Editing a minibinder against an archaeal prefoldin subunit

A small serine sat between leucines on the helical face of the target, prefoldin subunit beta from a Candidatus Pacearchaeota archaeon, with a lysine and a glutamine one turn away. Across this face lay the strands of an 86-residue minibinder. All structures here were computed, and every verdict on binding is a prediction from a modeled interface, not a measurement.

Target sequence: MDAASRQKIQDLQVLEQNLQNLLIQRQNLQADLNETTNALEEVNKTSDTIYKMVGSIMIVVDKKITLDELEEKKKLIELHSNSIAKQESLIESRAKELQQELKELLENKSTSSSK

Starting binder: MSKVKEKIREALSELASKNGAFRVVAFDAEVYETKKGYYIFVNLILELKSGSIVVLEIEAPKKDEDEALEKALEKLRENLEKFINQ

Computed backbone of the complex, before any changes:
């Protein structure tokens, strides 16, 4: 196997590792989204005083401010998930390019050998 | 292409040509507006001089879009300098 083909195989391996890392990040973001969504539901339901832990101290916070903060956090999680999807798309496109280039190299090598 | 994406492309072209340490294989840049500000995400695939592939994401949040762009450009330069100096 020549050096050009070996480099493309190595690049494909790096891209696959990055896709696996992005899967982990997506799973973490889904957990954060679930937690934030649950918090939004609980804060919406309560008429009781809402407390926020700041370091080791509990402080009283306003319901509307807390809902606004949680909604913004949820939006940021969704935006970050969109960014991960874009990264996955870029990686998949590059992987397809490398696979086609490798295929052409192997076809050219095979054609030369047969003839 | 958005004003933000074009500014990011220009910065990447400048950085890539300046040192020759890498080329940009692919990128995307998106700007999002929320109630509390602007968020810019830049996603990159680079090929280093060694032939190695690097995948990078940059996030830049600010209240103002121009400030978010400047922060994204700052982070971009900082991250790419790290690869250049390796």
């Amino acid at each position: 196997m020549d050096a050009a083909s070996r480099q493309k195989i190595q690049d494909l391996q790096v891209l696959e590792q990055n896709l696996q890392n992005l899967l982990i990040q997506r799973q973490n973001l889904q957990a954060d989204l679930n937690e934030t969504t649950n918090a939004l539901e609980e804060v919406n339901k309560t008429s009781d005083t809402i407390y926020k832990m700041v370091g080791s101290i509990m402080i009283v916070v306003d319901k509307k401010i807390t809902l606004d903060e949680l909604e913004e956090k949820k939006k940021l999680i969704e935006l970050h998930s969109n960014s991960i999807a874009k990264q996955e798309s870029l990686i998949e496109s590059r992987a397809k390019e490398l696979q086609q280039e490798l295929k052409e190299l192997l076809e050219n090598k095979s054609t030369s050998s047969s003839k | 292409m958005s004003k933000v994406k074009e500014k990011i492309r220009e910065a990447l072209s400048e950085l890539a040509s300046k040192n020759g340490a890498f080329r940009v294989v692919a990128f995307d840049a998106e700007v999002y507006e929320t109630k509390k500000g602007y968020y810019i995400f830049v996603n990159l695939i680079l090929e280093l001089k060694s032939g190695s592939i690097v995948v990078l994401e940059i996030e830049a949040p600010k209240k103002d879009e121009d400030e978010a762009l400047e922060k994204a450009l700052e982070k971009l330069r900082e991250n790419l300098e790290k690869f250049i100096n390796q």

That serine was target S83. In the starting model, the binder's second strand placed F41 and N43 against it, Y39 against target L76 and L79, and I45 against target L90 and I91. The first strand reached from target R94 to E72, while the third met target Q87 and a separate helical stretch bearing D11, V14 and N18. Each step edited the incumbent, the best design so far, and was compared with it.

Step 1. K35R left predicted binding about the same. The lysine, in a binder loop, had only grazed target D68 and E72, and the arginine hydrogen-bonded to the backbone of D68. A contact at the exposed rim competes with water, which may be why it added no clear benefit. The starting design remained the incumbent.

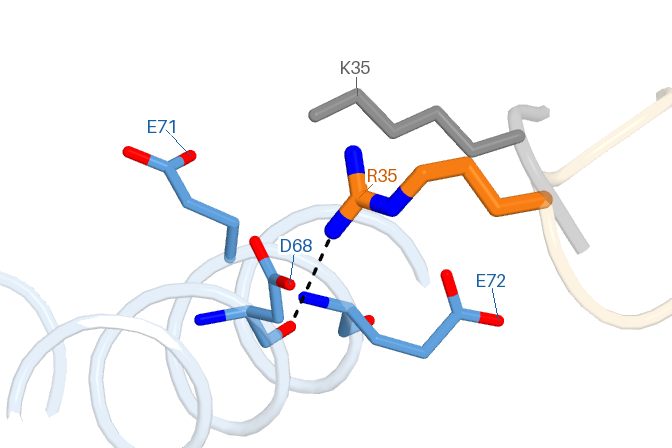
K35R near target D68, E71 and E72, with the old side chain in gray, the new one in orange and target residues in blue. Dashes in these pictures mark polar contacts in a single prediction; some don't hold up in repeat predictions, and the text doesn't count them.

Step 2. With A26L, T34H and L44S together, the binder was predicted to bind much worse. Binder T34, on the first strand, had hydrogen-bonded to target E72, while A26 and L44 had only brushed target L90 and Q87, respectively. The variant could not be placed reliably on the target, so its contacts were unknown and no single edit could be blamed. All were discarded.

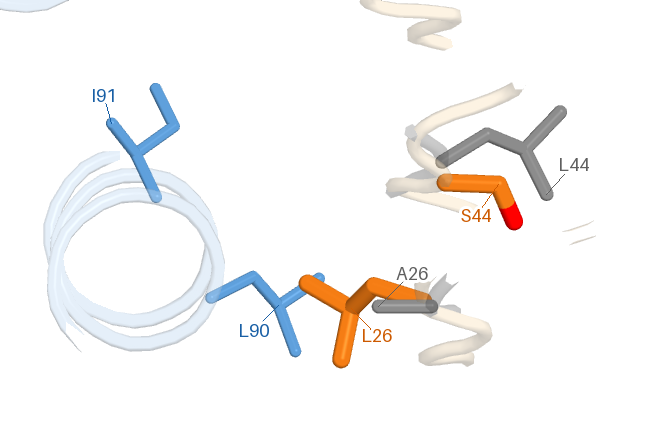
A26L and L44S near target L90 and I91, with the variant laid onto the earlier design's pose.

Step 3. I45E was predicted to bind much worse and was dropped. The isoleucine, on the second strand, had packed against target L90 and I91, and no dependable arrangement of the complex emerged without it. Burying a carboxylate against such hydrocarbon side chains strips away its water without supplying a partner, a likely reason for the loss.

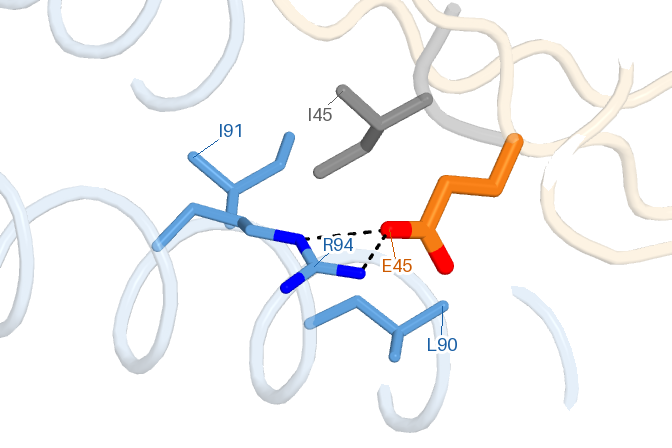
I45E beside target L90, I91 and R94.

Step 4. K7E gave a design that was predicted to bind better, and it became the incumbent. Neither residue at this position in the binder's first helix kept a steady contact with the target, so the contacts did not explain the gain. An indirect effect of the reversed charge was possible but unproven.

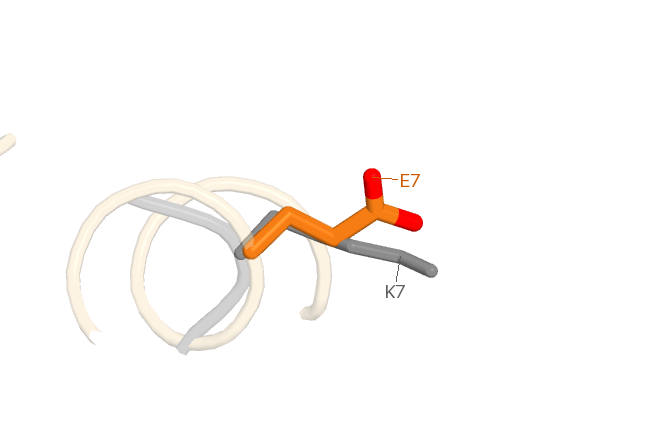
K7E, with no target residue close enough to be drawn.

Step 5. F41L made predicted binding much worse and was rejected. On the second strand, the phenylalanine ring had spanned target L79, H80 and S83, whereas leucine reached only L79. Binder N43 and E57 gained hydrogen bonds, but those from N43 to the backbone of target S83 and from the L44 backbone to target Q87 disappeared. Hydrophobicity alone was apparently insufficient: the broad ring seemed to fill the site and steady its neighbors.

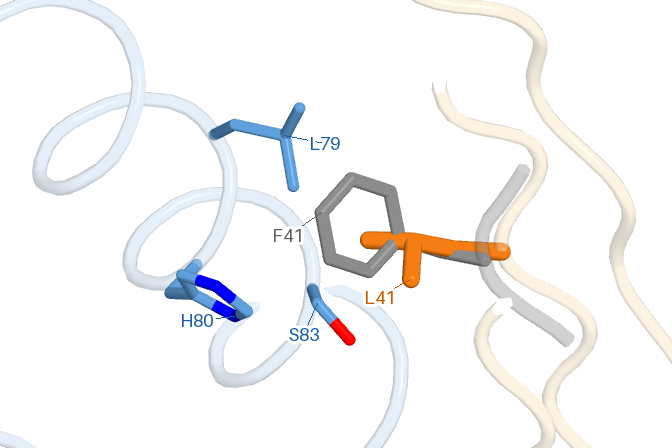
F41L beside target L79, H80 and S83.

Step 6. The combination of Y32K, Y39F and E57N was predicted to bind much worse. Binder Y32 and Y39, on adjacent strands, had covered target L79 and L76, while E57 on the third strand lay at the fringe of target L22, Q25 and Q87. The variant's position was too uncertain to show new contacts. A lysine facing leucine was a plausible liability, but the edits were not separated, and none was kept.

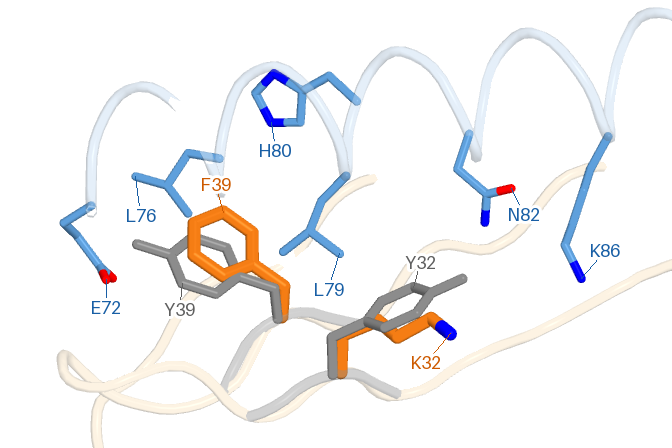
Y39F and Y32K near target E72, L76, L79, H80, N82 and K86.

Step 7. For V25W, the prediction was worse binding. The valine, on the first strand, had packed against target R94, and tryptophan extended this to target L15 and L98. Although binder E57 gained a hydrogen bond to target S83, the G51 backbone lost its bond to target Q7, and binder E59 left target H80. The bulky ring may have gained its contacts by shifting the rest of the sheet. Valine stayed.

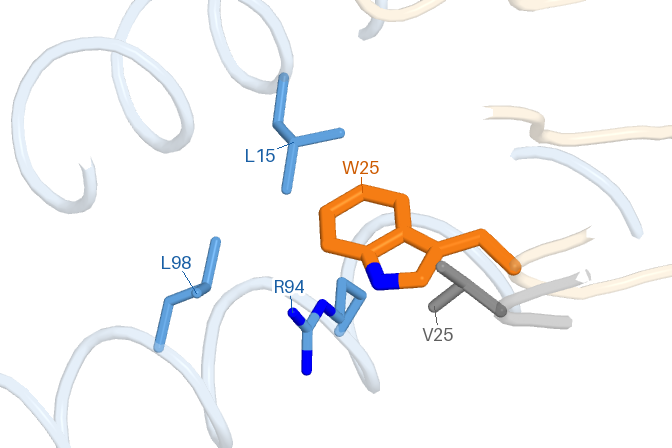
V25W beside target L15, R94 and L98.

Step 8. T34I was predicted to bind much worse and was set aside. Isoleucine branches like threonine but lacks its hydroxyl, so the hydrogen bond to target E72 gave way to glancing contacts with target E72, K75 and L79. Farther along the interface, binder N43 lost its bond to the backbone of target S83, and the backbones of binder L44 and L56 lost theirs to target Q87. The hydroxyl may have helped hold the sheet in position.

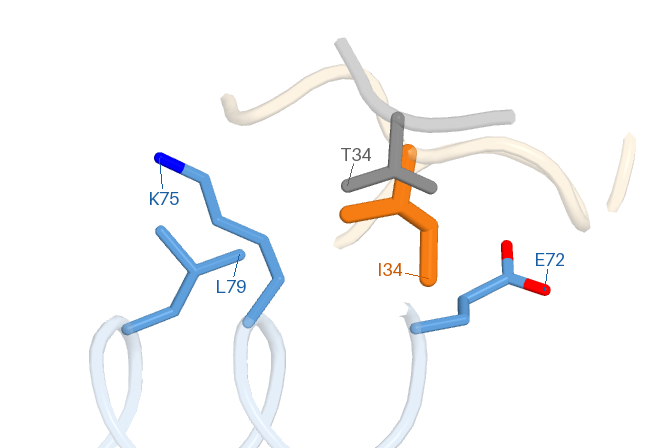
T34I near target E72, K75 and L79.

Step 9. N43H was predicted to bind better and joined K7E in the incumbent. The asparagine, on the second strand, had hydrogen-bonded to target S83 and rested against Q87. Histidine instead packed against target S83, K86 and Q87 and hydrogen-bonded to Q87. Binder I45 also reached target R94, though the L44 backbone lost its bond to Q87. A ring offering both a flat surface and polar nitrogens seemed to suit this polar patch.

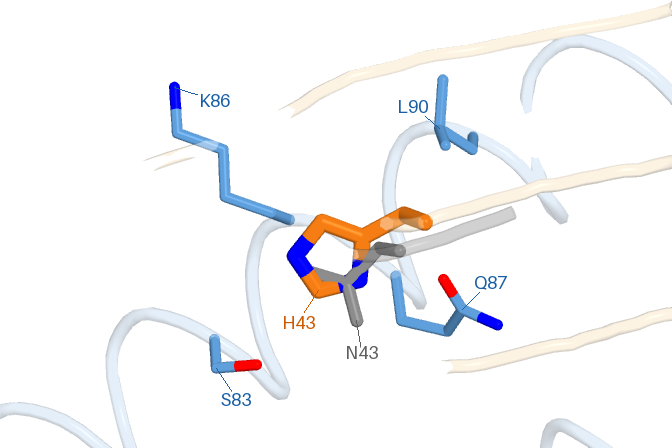
N43H among target S83, K86, Q87 and L90.

Step 10. Combining K35R, F41L and H43N gave much worse predicted binding. Binder R35 formed a salt bridge with target D68, but L41 again reached only target L79. The restored N43 hydrogen-bonded to target S83 and Q87 while giving up the packing on K86. Since F41L alone had been so costly, it was the likeliest main cause, perhaps compounded by undoing step 9. The incumbent stood.

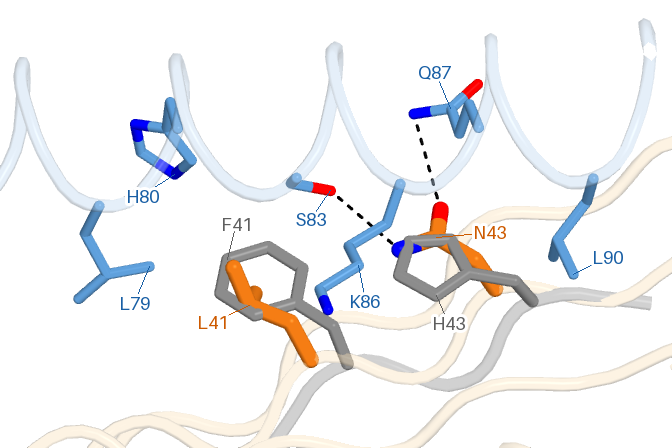
H43N and F41L along target L79, H80, S83, K86, Q87 and L90.

Step 11. E30D was predicted to bind worse and was not retained. The glutamate, on the first strand, had packed against target K86, and the shorter aspartate kept that contact and added a salt bridge. Meanwhile, binder H43 lost its packing on K86 and gained a bond to the backbone of target S83. The new charge pair may not have repaid that rearrangement.

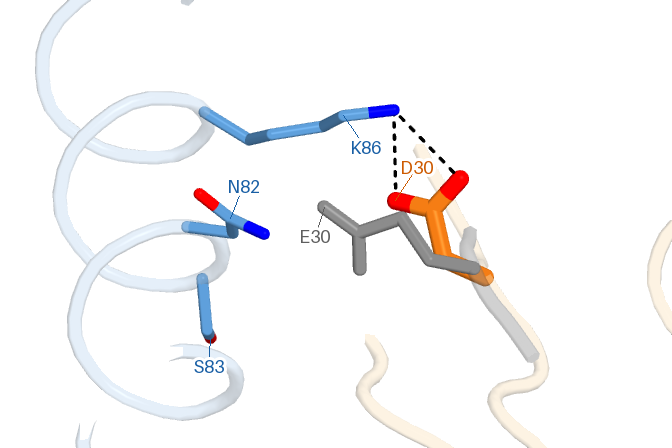
E30D near target N82, S83 and K86.

Step 12. Predicted binding also worsened with D28S. Both aspartate and serine, at this first-strand position, made only faint contact with target K86 and L90, so the contacts offered no explanation. The negative charge might have favored the nearby lysine even without a salt bridge. Aspartate was kept.

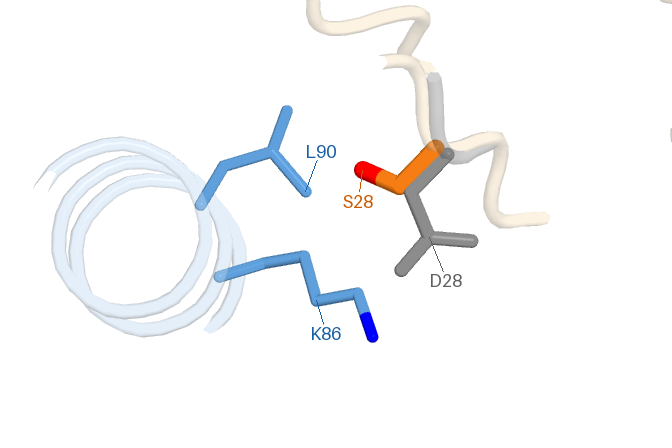
D28S near target K86 and L90.

Step 13. Y32H, Y39I and H43N together were predicted to bind better, and all entered the incumbent. Binder H32 kept the tyrosine's contact with target L79 but not N82, and I39 kept target L76 but not L79. N43 recovered its hydrogen bonds to target S83, and the L44 backbone regained target Q87, although binder E30, I45 and E59 lost contacts with target K86, R94 and H80, respectively. Smaller side chains at 32 and 39 may have let the sheet sit more comfortably, but neither was tested alone. Nor did this establish asparagine as superior at 43, where histidine had been favored while both tyrosines were present.

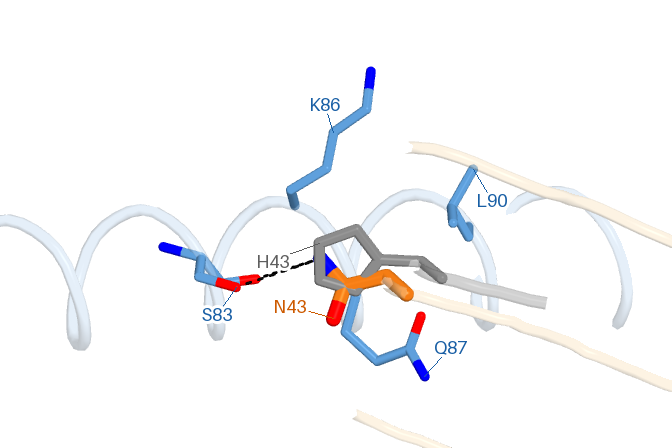
H43N among target S83, K86, Q87 and L90.

Step 14. T34I, applied to this incumbent, was predicted to bind worse. The isoleucine now packed against target L76, but the hydrogen bond to target E72 was again lost. Binder I39 left L76 and K36 left E72, while binder E33, K35 and E59 gained contacts. The isoleucine seemed to take over a neighbor's packing at the price of its own polar bond, and threonine was retained.

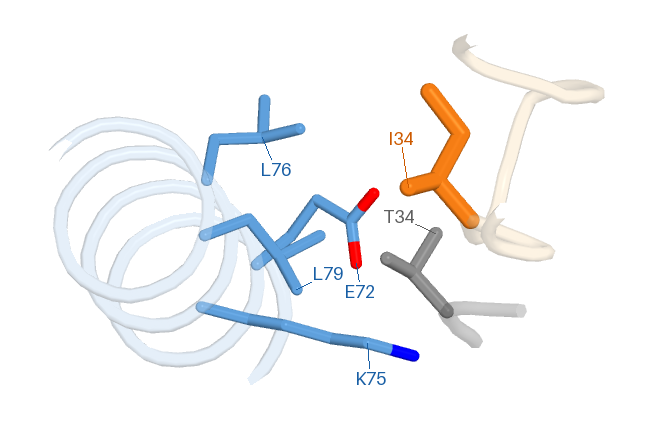
T34I near target E72, K75, L76 and L79.

Step 15. K35R made no clear difference to predicted binding. In place of the lysine's passing contacts, the arginine formed a salt bridge with target D68, packed against target E71 and E72, and bonded to E72 through its backbone. Binder T34 also reached target K75. As in step 1, extra contacts from this loop brought no evident advantage, and the incumbent was unchanged.

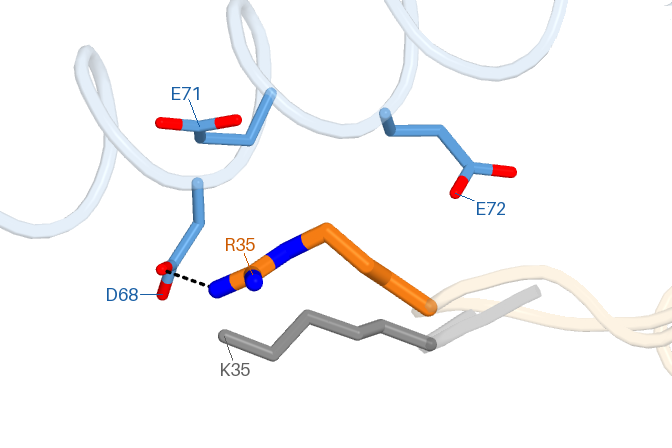
K35R near target D68, E71 and E72.

Step 16. With E57Q, the binder was predicted to bind about as well as before. The glutamate on the third strand had scarcely reached target Q87, whereas glutamine packed against it. The charge here apparently mattered little, and the edit was not carried forward.

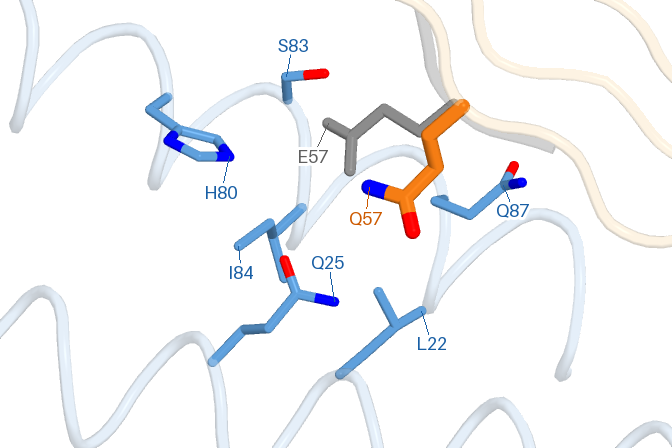
E57Q near target L22, Q25, H80, S83, I84 and Q87.

Step 17. T34E, V55S and E59A jointly led to worse predicted binding. Binder E34 packed against target K75 and L79 but replaced the hydrogen bond to target E72 with a close approach of like charges. On the third strand, S55 kept valine's contact with target N18, reached I91 and traded packing on Q87 for a hydrogen bond. A59 packed against target H80, which glutamate had only skimmed, and binder D28 gained a salt bridge with target K86. Repulsion at 34 fitted the earlier preference for threonine, but its share of the loss was unknown. None of these edits was kept.

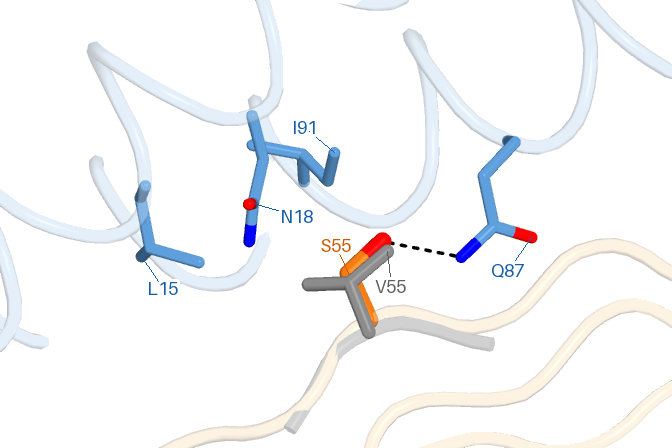
V55S among target L15, N18, Q87 and I91.

The best design was the incumbent from step 13, which differed from the start by K7E, Y32H and Y39I. It was predicted to bind much better than the starting binder, and its interface was modeled with confidence.

Final binder: MSKVKEEIREALSELASKNGAFRVVAFDAEVHETKKGYIIFVNLILELKSGSIVVLEIEAPKKDEDEALEKALEKLRENLEKFINQ

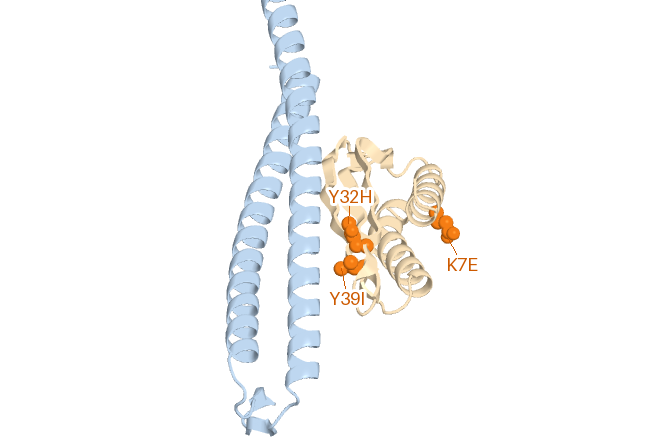
The whole final complex, with the target in pale blue, the binder in pale orange and side chains that differ from the start as orange spheres.

For this target, the predictions favored an interface carried by the binder's second strand: a broad aromatic ring at 41 over target L79, H80 and S83, and a hydrophobic side chain at 45 against target L90 and I91. Between them, position 43 suited a hydrogen-bonding residue facing target S83 and Q87, either histidine or asparagine depending on its neighbors. On the first strand, they favored threonine at 34 for its bond to target E72, compact valine at 25, and the original acids at 28 and 30 near target K86. Histidine at 32 and isoleucine at 39 were favored as a pair over target L79 and L76, and glutamate at 7 helped for reasons the contacts did not reveal.

The predictions argued against a charge at 45, a smaller aliphatic residue at 41, tryptophan at 25 and removal of the hydroxyl at 34. Added contacts at 35 and 57 made little difference, and elsewhere a new contact was a poor guide to predicted binding when it displaced existing ones.